User: The target is a bacterial histidine phosphatase family protein.

Target sequence: MHLIFVRHGDPDYVNDNVTEKGKKELELLAARTKDWNVDEVFVSPMGRADATARACLKNWNVKPQTVKWLREFDYRIKDDRGNDRIAWDWLPRDYFSEKKYADIKKWWSTKSMRSGNILRHYNEVCNGIDNILSCYDYSRVSPDMPVYNCFPHLTAEEAAVDTHLIPEQKDLDSKNIVFFCHLGVMFTILSHLTGISPVQLWQGFFVAPSSVTIVGAEERIPGEVAWRIQTMGDTSHLKAGGEKVSASGFYGSCLSY

Starting binder: MTKEEEIEEVRQQAIMKLEHLERRLKELKAESDSDADKELLEEAYDARVENVLNDYKWRLEQI

Here is the predicted structure of the unmutated complex.
Amino acid sequence: MHLIFVRHGDPDYVNDNVTEKGKKELELLAARTKDWNVDEVFVSPMGRADATARACLKNWNVKPQTVKWLREFDYRIKDDRGNDRIAWDWLPRDYFSEKKYADIKKWWSTKSMRSGNILRHYNEVCNGIDNILSCYDYSRVSPDMPVYNCFPHLTAEEAAVDTHLIPEQKDLDSKNIVFFCHLGVMFTILSHLTGISPVQLWQGFFVAPSSVTIVGAEERIPGEVAWRIQTMGDTSHLKAGGEKVSASGFYGSCLSY
Amino acid sequence: MTKEEEIEEVRQQAIMKLEHLERRLKELKAESDSDADKELLEEAYDARVENVLNDYKWRLEQI
């Protein structure tokens, strides 16, 4: 099974839509994705993500579902100086000065994160993705264990081998689920699936507008799955169409080539 | 949403997950030609039920 995350096109935050540049990005994205085998589509309620989803949906025979918890993770905190900040948009010195931000069990327990009740908002996203995964027969082992149980993709004969391992390159569940969402919420979902602190993902990683991120289920032992990132922030459709990579949400430039 | 509405939502989600698991187990066993494969599916079902019940308890604790 694959989870495919698409960040919305170049944003017009005034109109909650995509810009004229974003419209060109969406044409190229729709052309790239036209022949994808897509089983389900989930969409953020925000207009810029909806516009991005509609561009791709023209080529697919799938009815989208709008889900509230896919909205941008733009909840506010008080930083160490008392300034009002978005939970993922604050200064590097502030987040690197606190070791708890590298700990999946403790990142939420700081005065700053508690000031915005960020754990409650984080858990809403985690519960939302786990509800979707349960529809595909994946269940999380525990809150602190980023391991999922599934129905085994091995026969009893294959499972009786001394290694009890699924062979490499075995074709597993071929389901492909697409999420049209935002930078912050995507990394919140990836934090839950990988067990990496959301602060480390929010601060250490960037994916450009219209980019594609692919996460695959890996079953090494029958009935046990870990989610691994296969591709992050891919913009190959922009290069193919001669469109520059947008730096929206990045305090610098993005390389286009 | 009230606390009572949140509790009821979590409860209904757990019920739907358990009902879905039971339907999926029946479907997968009906597609299997081997008693050993059916046994493997039953063991996976039991683990899934335990995970759903533990998740249900954990979600209630967050309310």

All structures and effects on binding here are a prediction model's presumably reasonable guesses, not measurements.

Does Q13E/R48M/E50A in the binder improve recognition of the target?

Expert: Yes, predicted recognition improves greatly, and this mutant becomes the incumbent. On binder helix 2, R48 hydrogen-bonds to the target's D137 backbone and touches N149, whereas M48 nestles against target S139, N149, C150 and F151. On helix 1, E13 gains a hydrogen bond to target N131. Position 50 stays off the interface. Methionine plausibly suits that partly nonpolar patch, but its effect is not isolated.

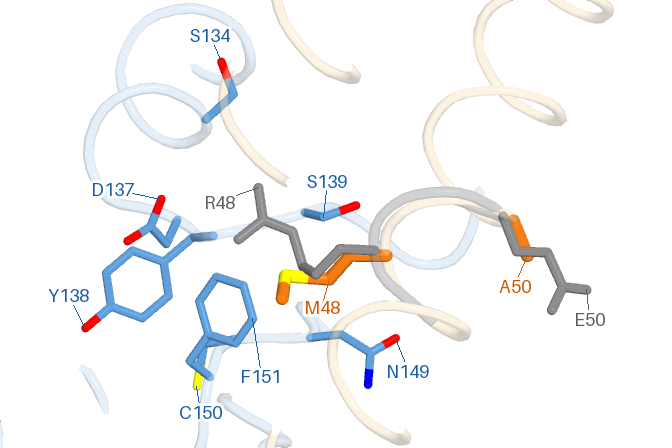
R48M and E50A, old side chains gray and new ones orange, with target residues including S139, N149 and F151 in blue. Throughout, dashed lines are the polar contacts of just the one model drawn; the text follows the consensus of the predictions, so the two can differ.

User: What's the effect of R24K/L40K/R59K on binding?

Expert: Negative, as predicted. K24 loses arginine's salt bridge to target D137, and K40 only grazes target P152, where leucine rests. These losses may outweigh K59's new hydrogen bond to target N131.

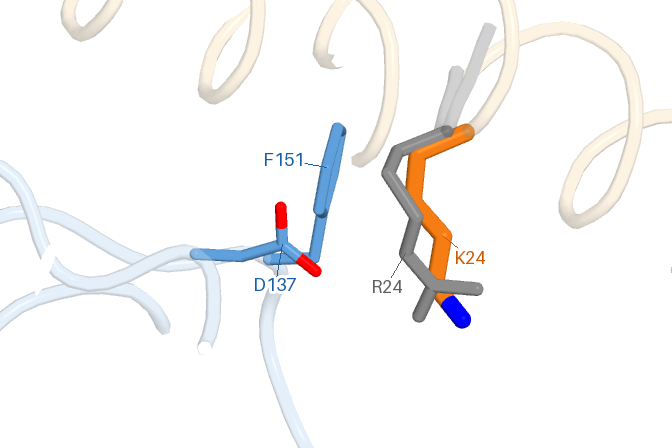
R24K with target D137 and F151.

User: Is L21N/L41Q/N51F something I'd regret ordering?

Expert: Probably; predicted binding gets much worse. Phenylalanine cannot make N51's hydrogen bonds to target S139 and N149. N21 largely loses leucine's contact with target F151, while Q41 stays against that ring and bonds to the target's P152 backbone.

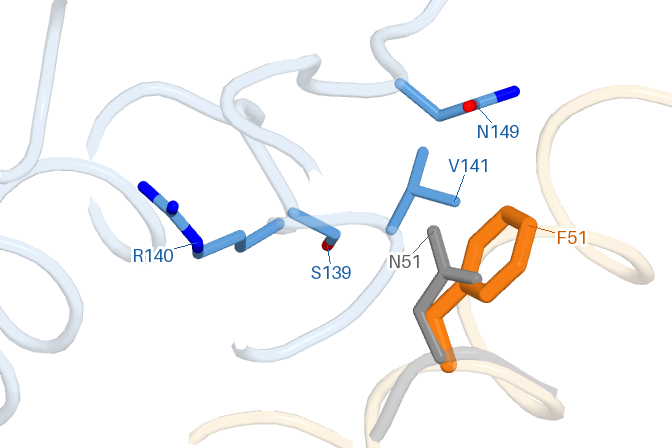
N51F with target S139, R140, V141 and N149.

User: Does D37N improve recognition?

Expert: No; predicted recognition is about the same. D37 touches target T155 and hydrogen-bonds to the A156 backbone, whereas N37 only brushes both, suggesting that these contacts matter little.

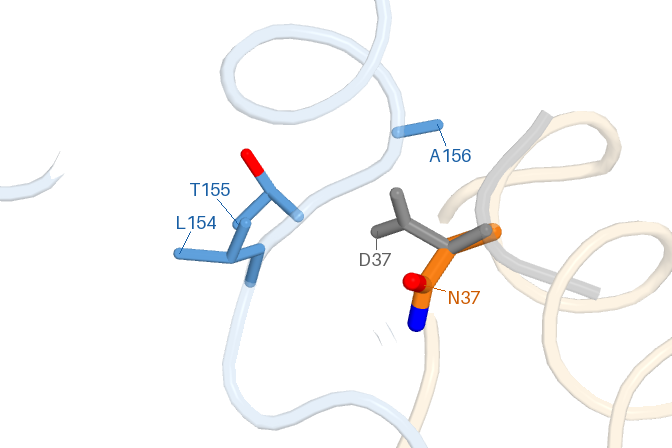
D37N with target T155 and A156.

User: How does A36E affect binding?

Expert: Neutral, in the model. Either side chain merely skims target A156. Binder E6 loses its salt bridge to target R120 at no evident cost.

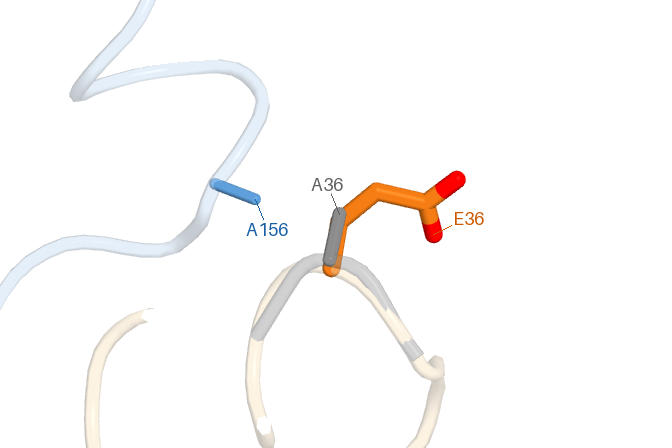
A36E with target A156.

User: Would I regret ordering K17D/L28V/L40H?

Expert: Probably; expected binding is far worse. In the incumbent, K17 hydrogen-bonds to target N131, while L28 and L40 lie against target F151 and P152. The mutant cannot be placed reliably on the target, so its contacts offer no explanation.

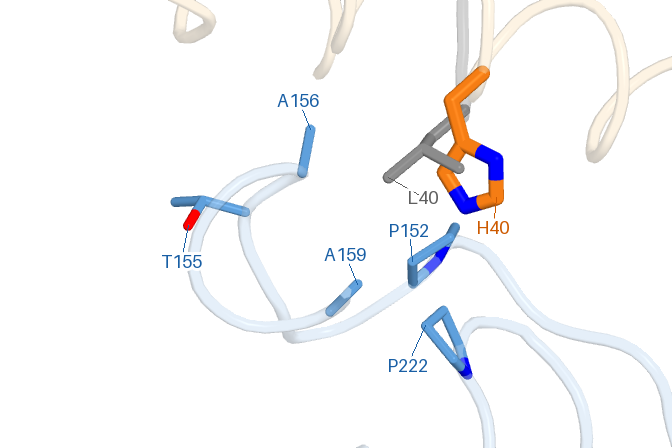
L40H, laid onto the incumbent's pose, with target P152, T155 and A156.

User: Does L21Y/L40M/N51W confer better recognition?

Expert: No, modelled recognition worsens. Y21 trades target F151 for S134 and S139, and M40 adds target A156. W51 lies along target R140 to P143 and bonds to the R140 backbone, but gives up asparagine's hydrogen bonds to target S139 and N149, a possible cause of the decline.

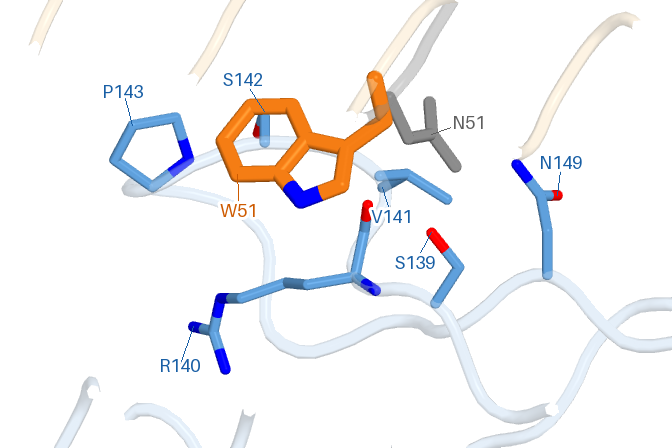
N51W with target S139 through P143 and N149.

User: What's the effect of H20V/L40W/W58V?

Expert: Neutral, by prediction. V20 loses histidine's hydrogen bond to target D137, and V58 keeps target P143 but not N123. W40 extends beyond target P152 to A156, A159 and P222, so gains and losses may cancel.

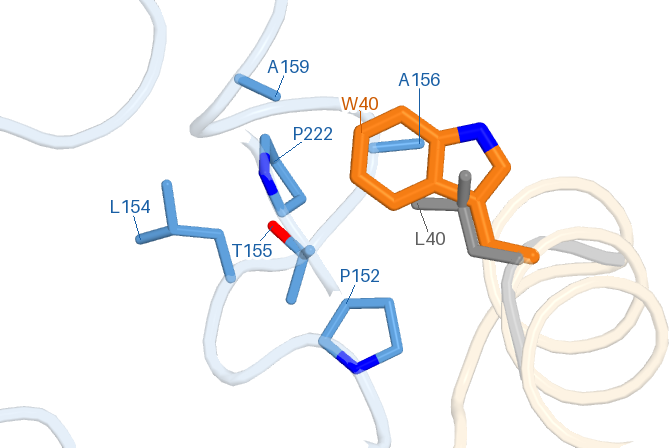
L40W with target P152, A156, A159 and P222.

User: Is L28F an order I'd regret?

Expert: Not really; predicted binding is essentially unchanged. Both side chains lean on target F151, and the aromatic ring finds no additional partner.

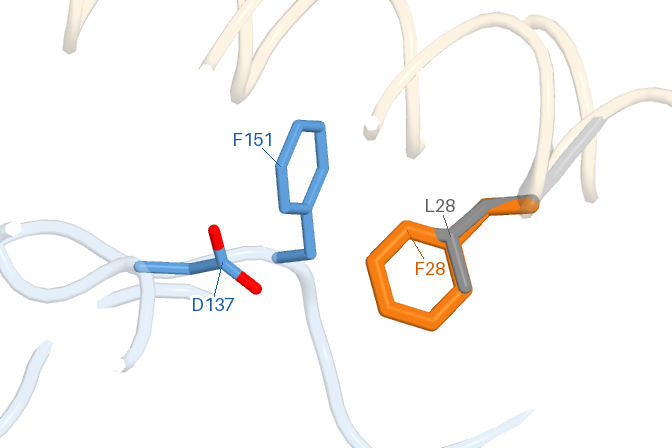
L28F with target D137 and F151.

User: Does H20F/L28Q/A47T improve recognition?

Expert: No, computed recognition worsens sharply. F20 touches target C135 but lacks histidine's hydrogen bond to D137. Q28 sets a polar amide against target F151, probably a poorer match than leucine. T47 moves into contact with target N149, while binder N51 loses its bond to the target's S139 side chain.

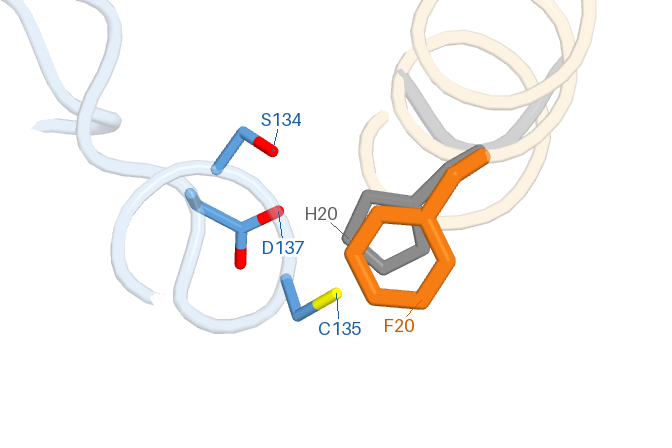
H20F with target S134, C135 and D137.

User: What does A14T/D37N/A47K do to binding?

Expert: Positive, the model says, making this the incumbent. K47 reaches target N149, which alanine hardly meets, and binder Y45 settles against target F151. Position 14 has no lasting contact, and N37 keeps target T155 but loses the A156 backbone bond. Since D37N alone is neutral, the gain presumably involves A47K, A14T or the combination.

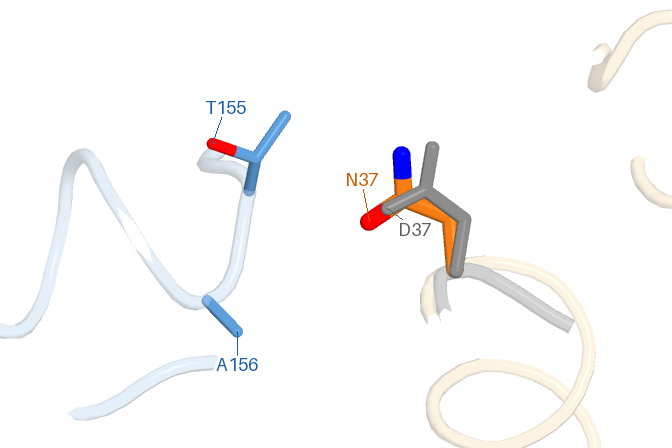
D37N with target T155 and A156.

User: Would I regret K17L/L41A/R59Q, binding-wise?

Expert: Probably; predicted binding falls steeply. L17 cannot keep lysine's hydrogen bond to target N131, and binder E13 loses its own. A41 scarcely reaches target F151, where leucine sits, and Q59 gives up arginine's contact with target N127. Any of these could contribute.

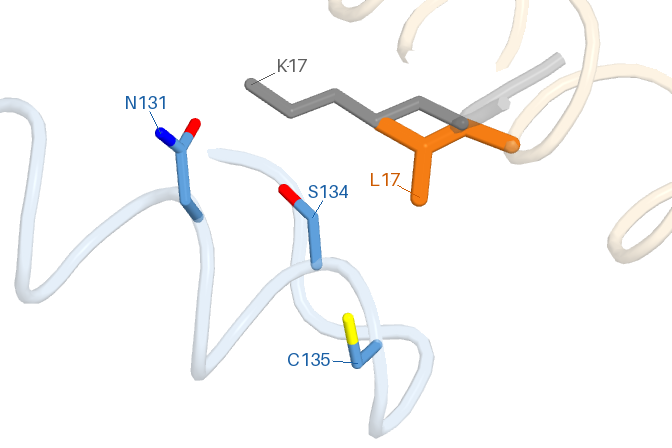
K17L with target N131, S134 and C135.

User: Does E13P/Y45R/V52I give better recognition?

Expert: No, expected recognition worsens. P13 loses the hydrogen bond to target N131, and proline may distort helix 1. R45 still meets target F151, now bringing a charge to it, while I52, like valine, only grazes target S139.

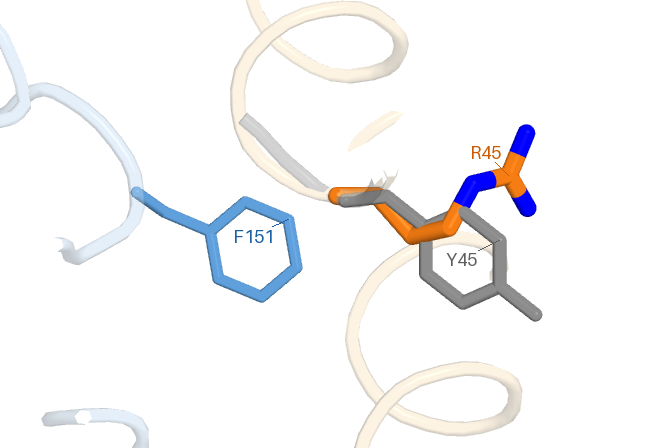
Y45R with target F151.

User: What's the effect of E6Q/A44S/R59N?

Expert: Negative, as modelled. Q6 loses the salt bridge to target R120. S44 keeps alanine's contacts with target F151 and P152, though a hydroxyl may suit these nonpolar neighbors less well. N59 hydrogen-bonds to target N127 where arginine rests against it. No single cause stands out.

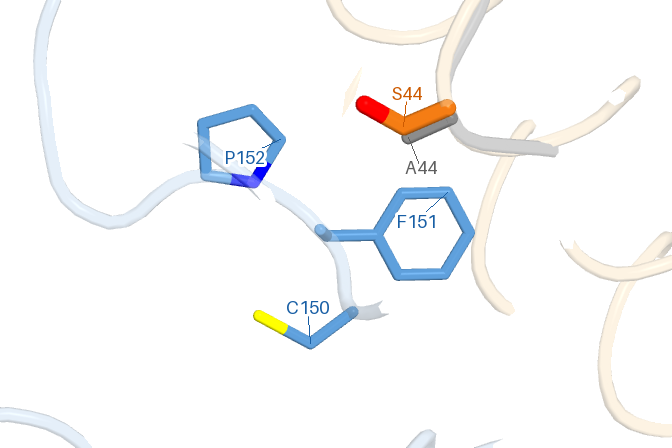
A44S with target C150, F151 and P152.

User: Is E13A something I'd regret ordering?

Expert: Not really; computed binding is about the same, and the incumbent keeps E13. Alanine drops the hydrogen bond to target N131, but binder R59 picks one up, perhaps compensating. Losing E13's bond therefore seems insufficient to explain the proline-containing mutant's decline.

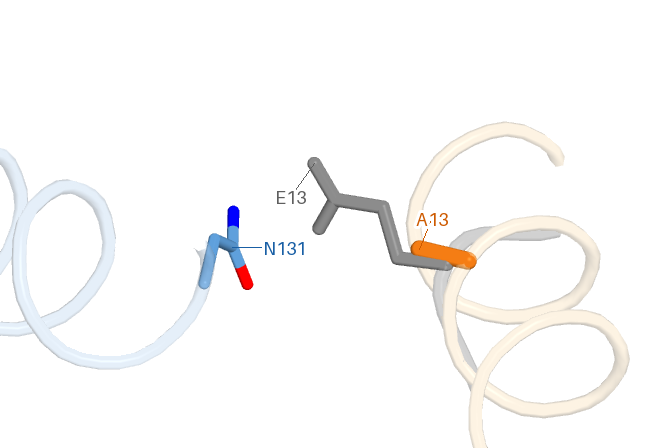
E13A with target N131.

User: Does L40I/V52N/R59L improve recognition?

Expert: No, predicted recognition is much worse. I40 keeps target P152 and adds A156, and position 52 remains at the fringe of target S139. L59 nearly loses target N127, while binder E6 and E13 lose their bonds to target R120 and N131. Leucine may be a poor substitute for arginine beside this polar target helix.

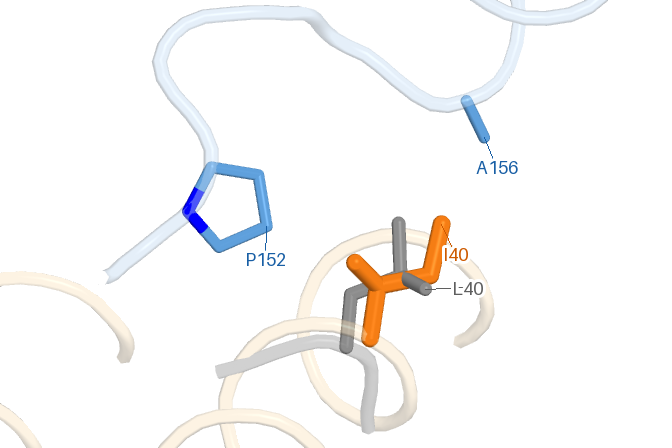
L40I with target P152 and A156.

User: What's the effect of L21Y?

Expert: Positive, by prediction, and it becomes the incumbent. Leucine touches target F151, whereas tyrosine lies across target S134, D137 and S139 and hydrogen-bonds to S134. Nearby, binder M48 gains a backbone hydrogen bond to target S139, and N51 switches from that serine's side chain to its backbone. A ring tipped with a hydroxyl seems to suit this polar surface. The earlier setback with L21Y/L40M/N51W thus probably reflects its other mutations, although the background differs.

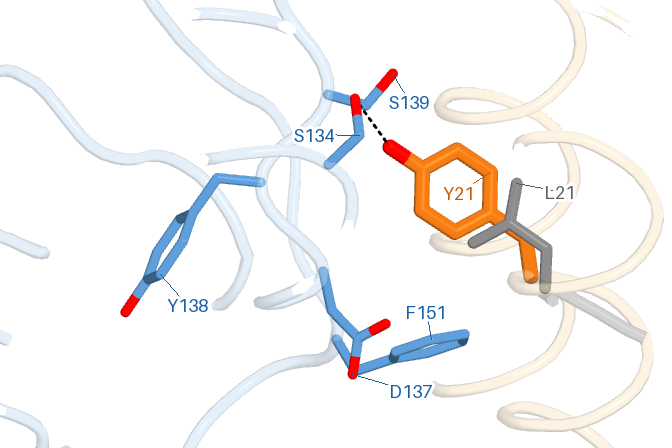
L21Y with target S134, D137, S139 and F151.

User: Which design is best overall, and what does this target want?

Expert: The best carries Q13E/A14T/L21Y/D37N/A47K/R48M/E50A. It has a confidently modelled interface and is predicted to bind far better than the starting binder.

Its sequence: MTKEEEIEEVRQETIMKLEHYERRLKELKAESDSDANKELLEEAYDKMVANVLNDYKWRLEQI

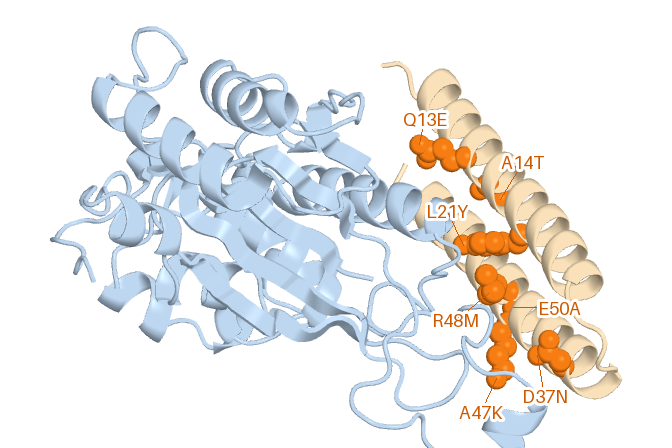
The final complex, with the target pale blue, the binder pale orange and side chains that differ from the start as orange spheres.

The predictions favor nonpolar side chains around target F151, supplied by binder L25, L28, L41, A44 and M48, with phenylalanine tolerated at 28. Beside that patch they favor polar partners: K17 for target N131, Y21 for target S134, H20 and R24 for target D137, N51 for target S139 and N149, and R59 along target N127. Only Y21's benefit is shown by a single mutation; the rest are inferred from contacts and combined mutations.

Binder positions 13, 36 and 37 each tolerate the single substitution tried. Judging from combined mutants, the predictions disfavor aromatic bulk at 51, replacing R59 or K17, proline at 13, and smaller or more polar side chains around target F151.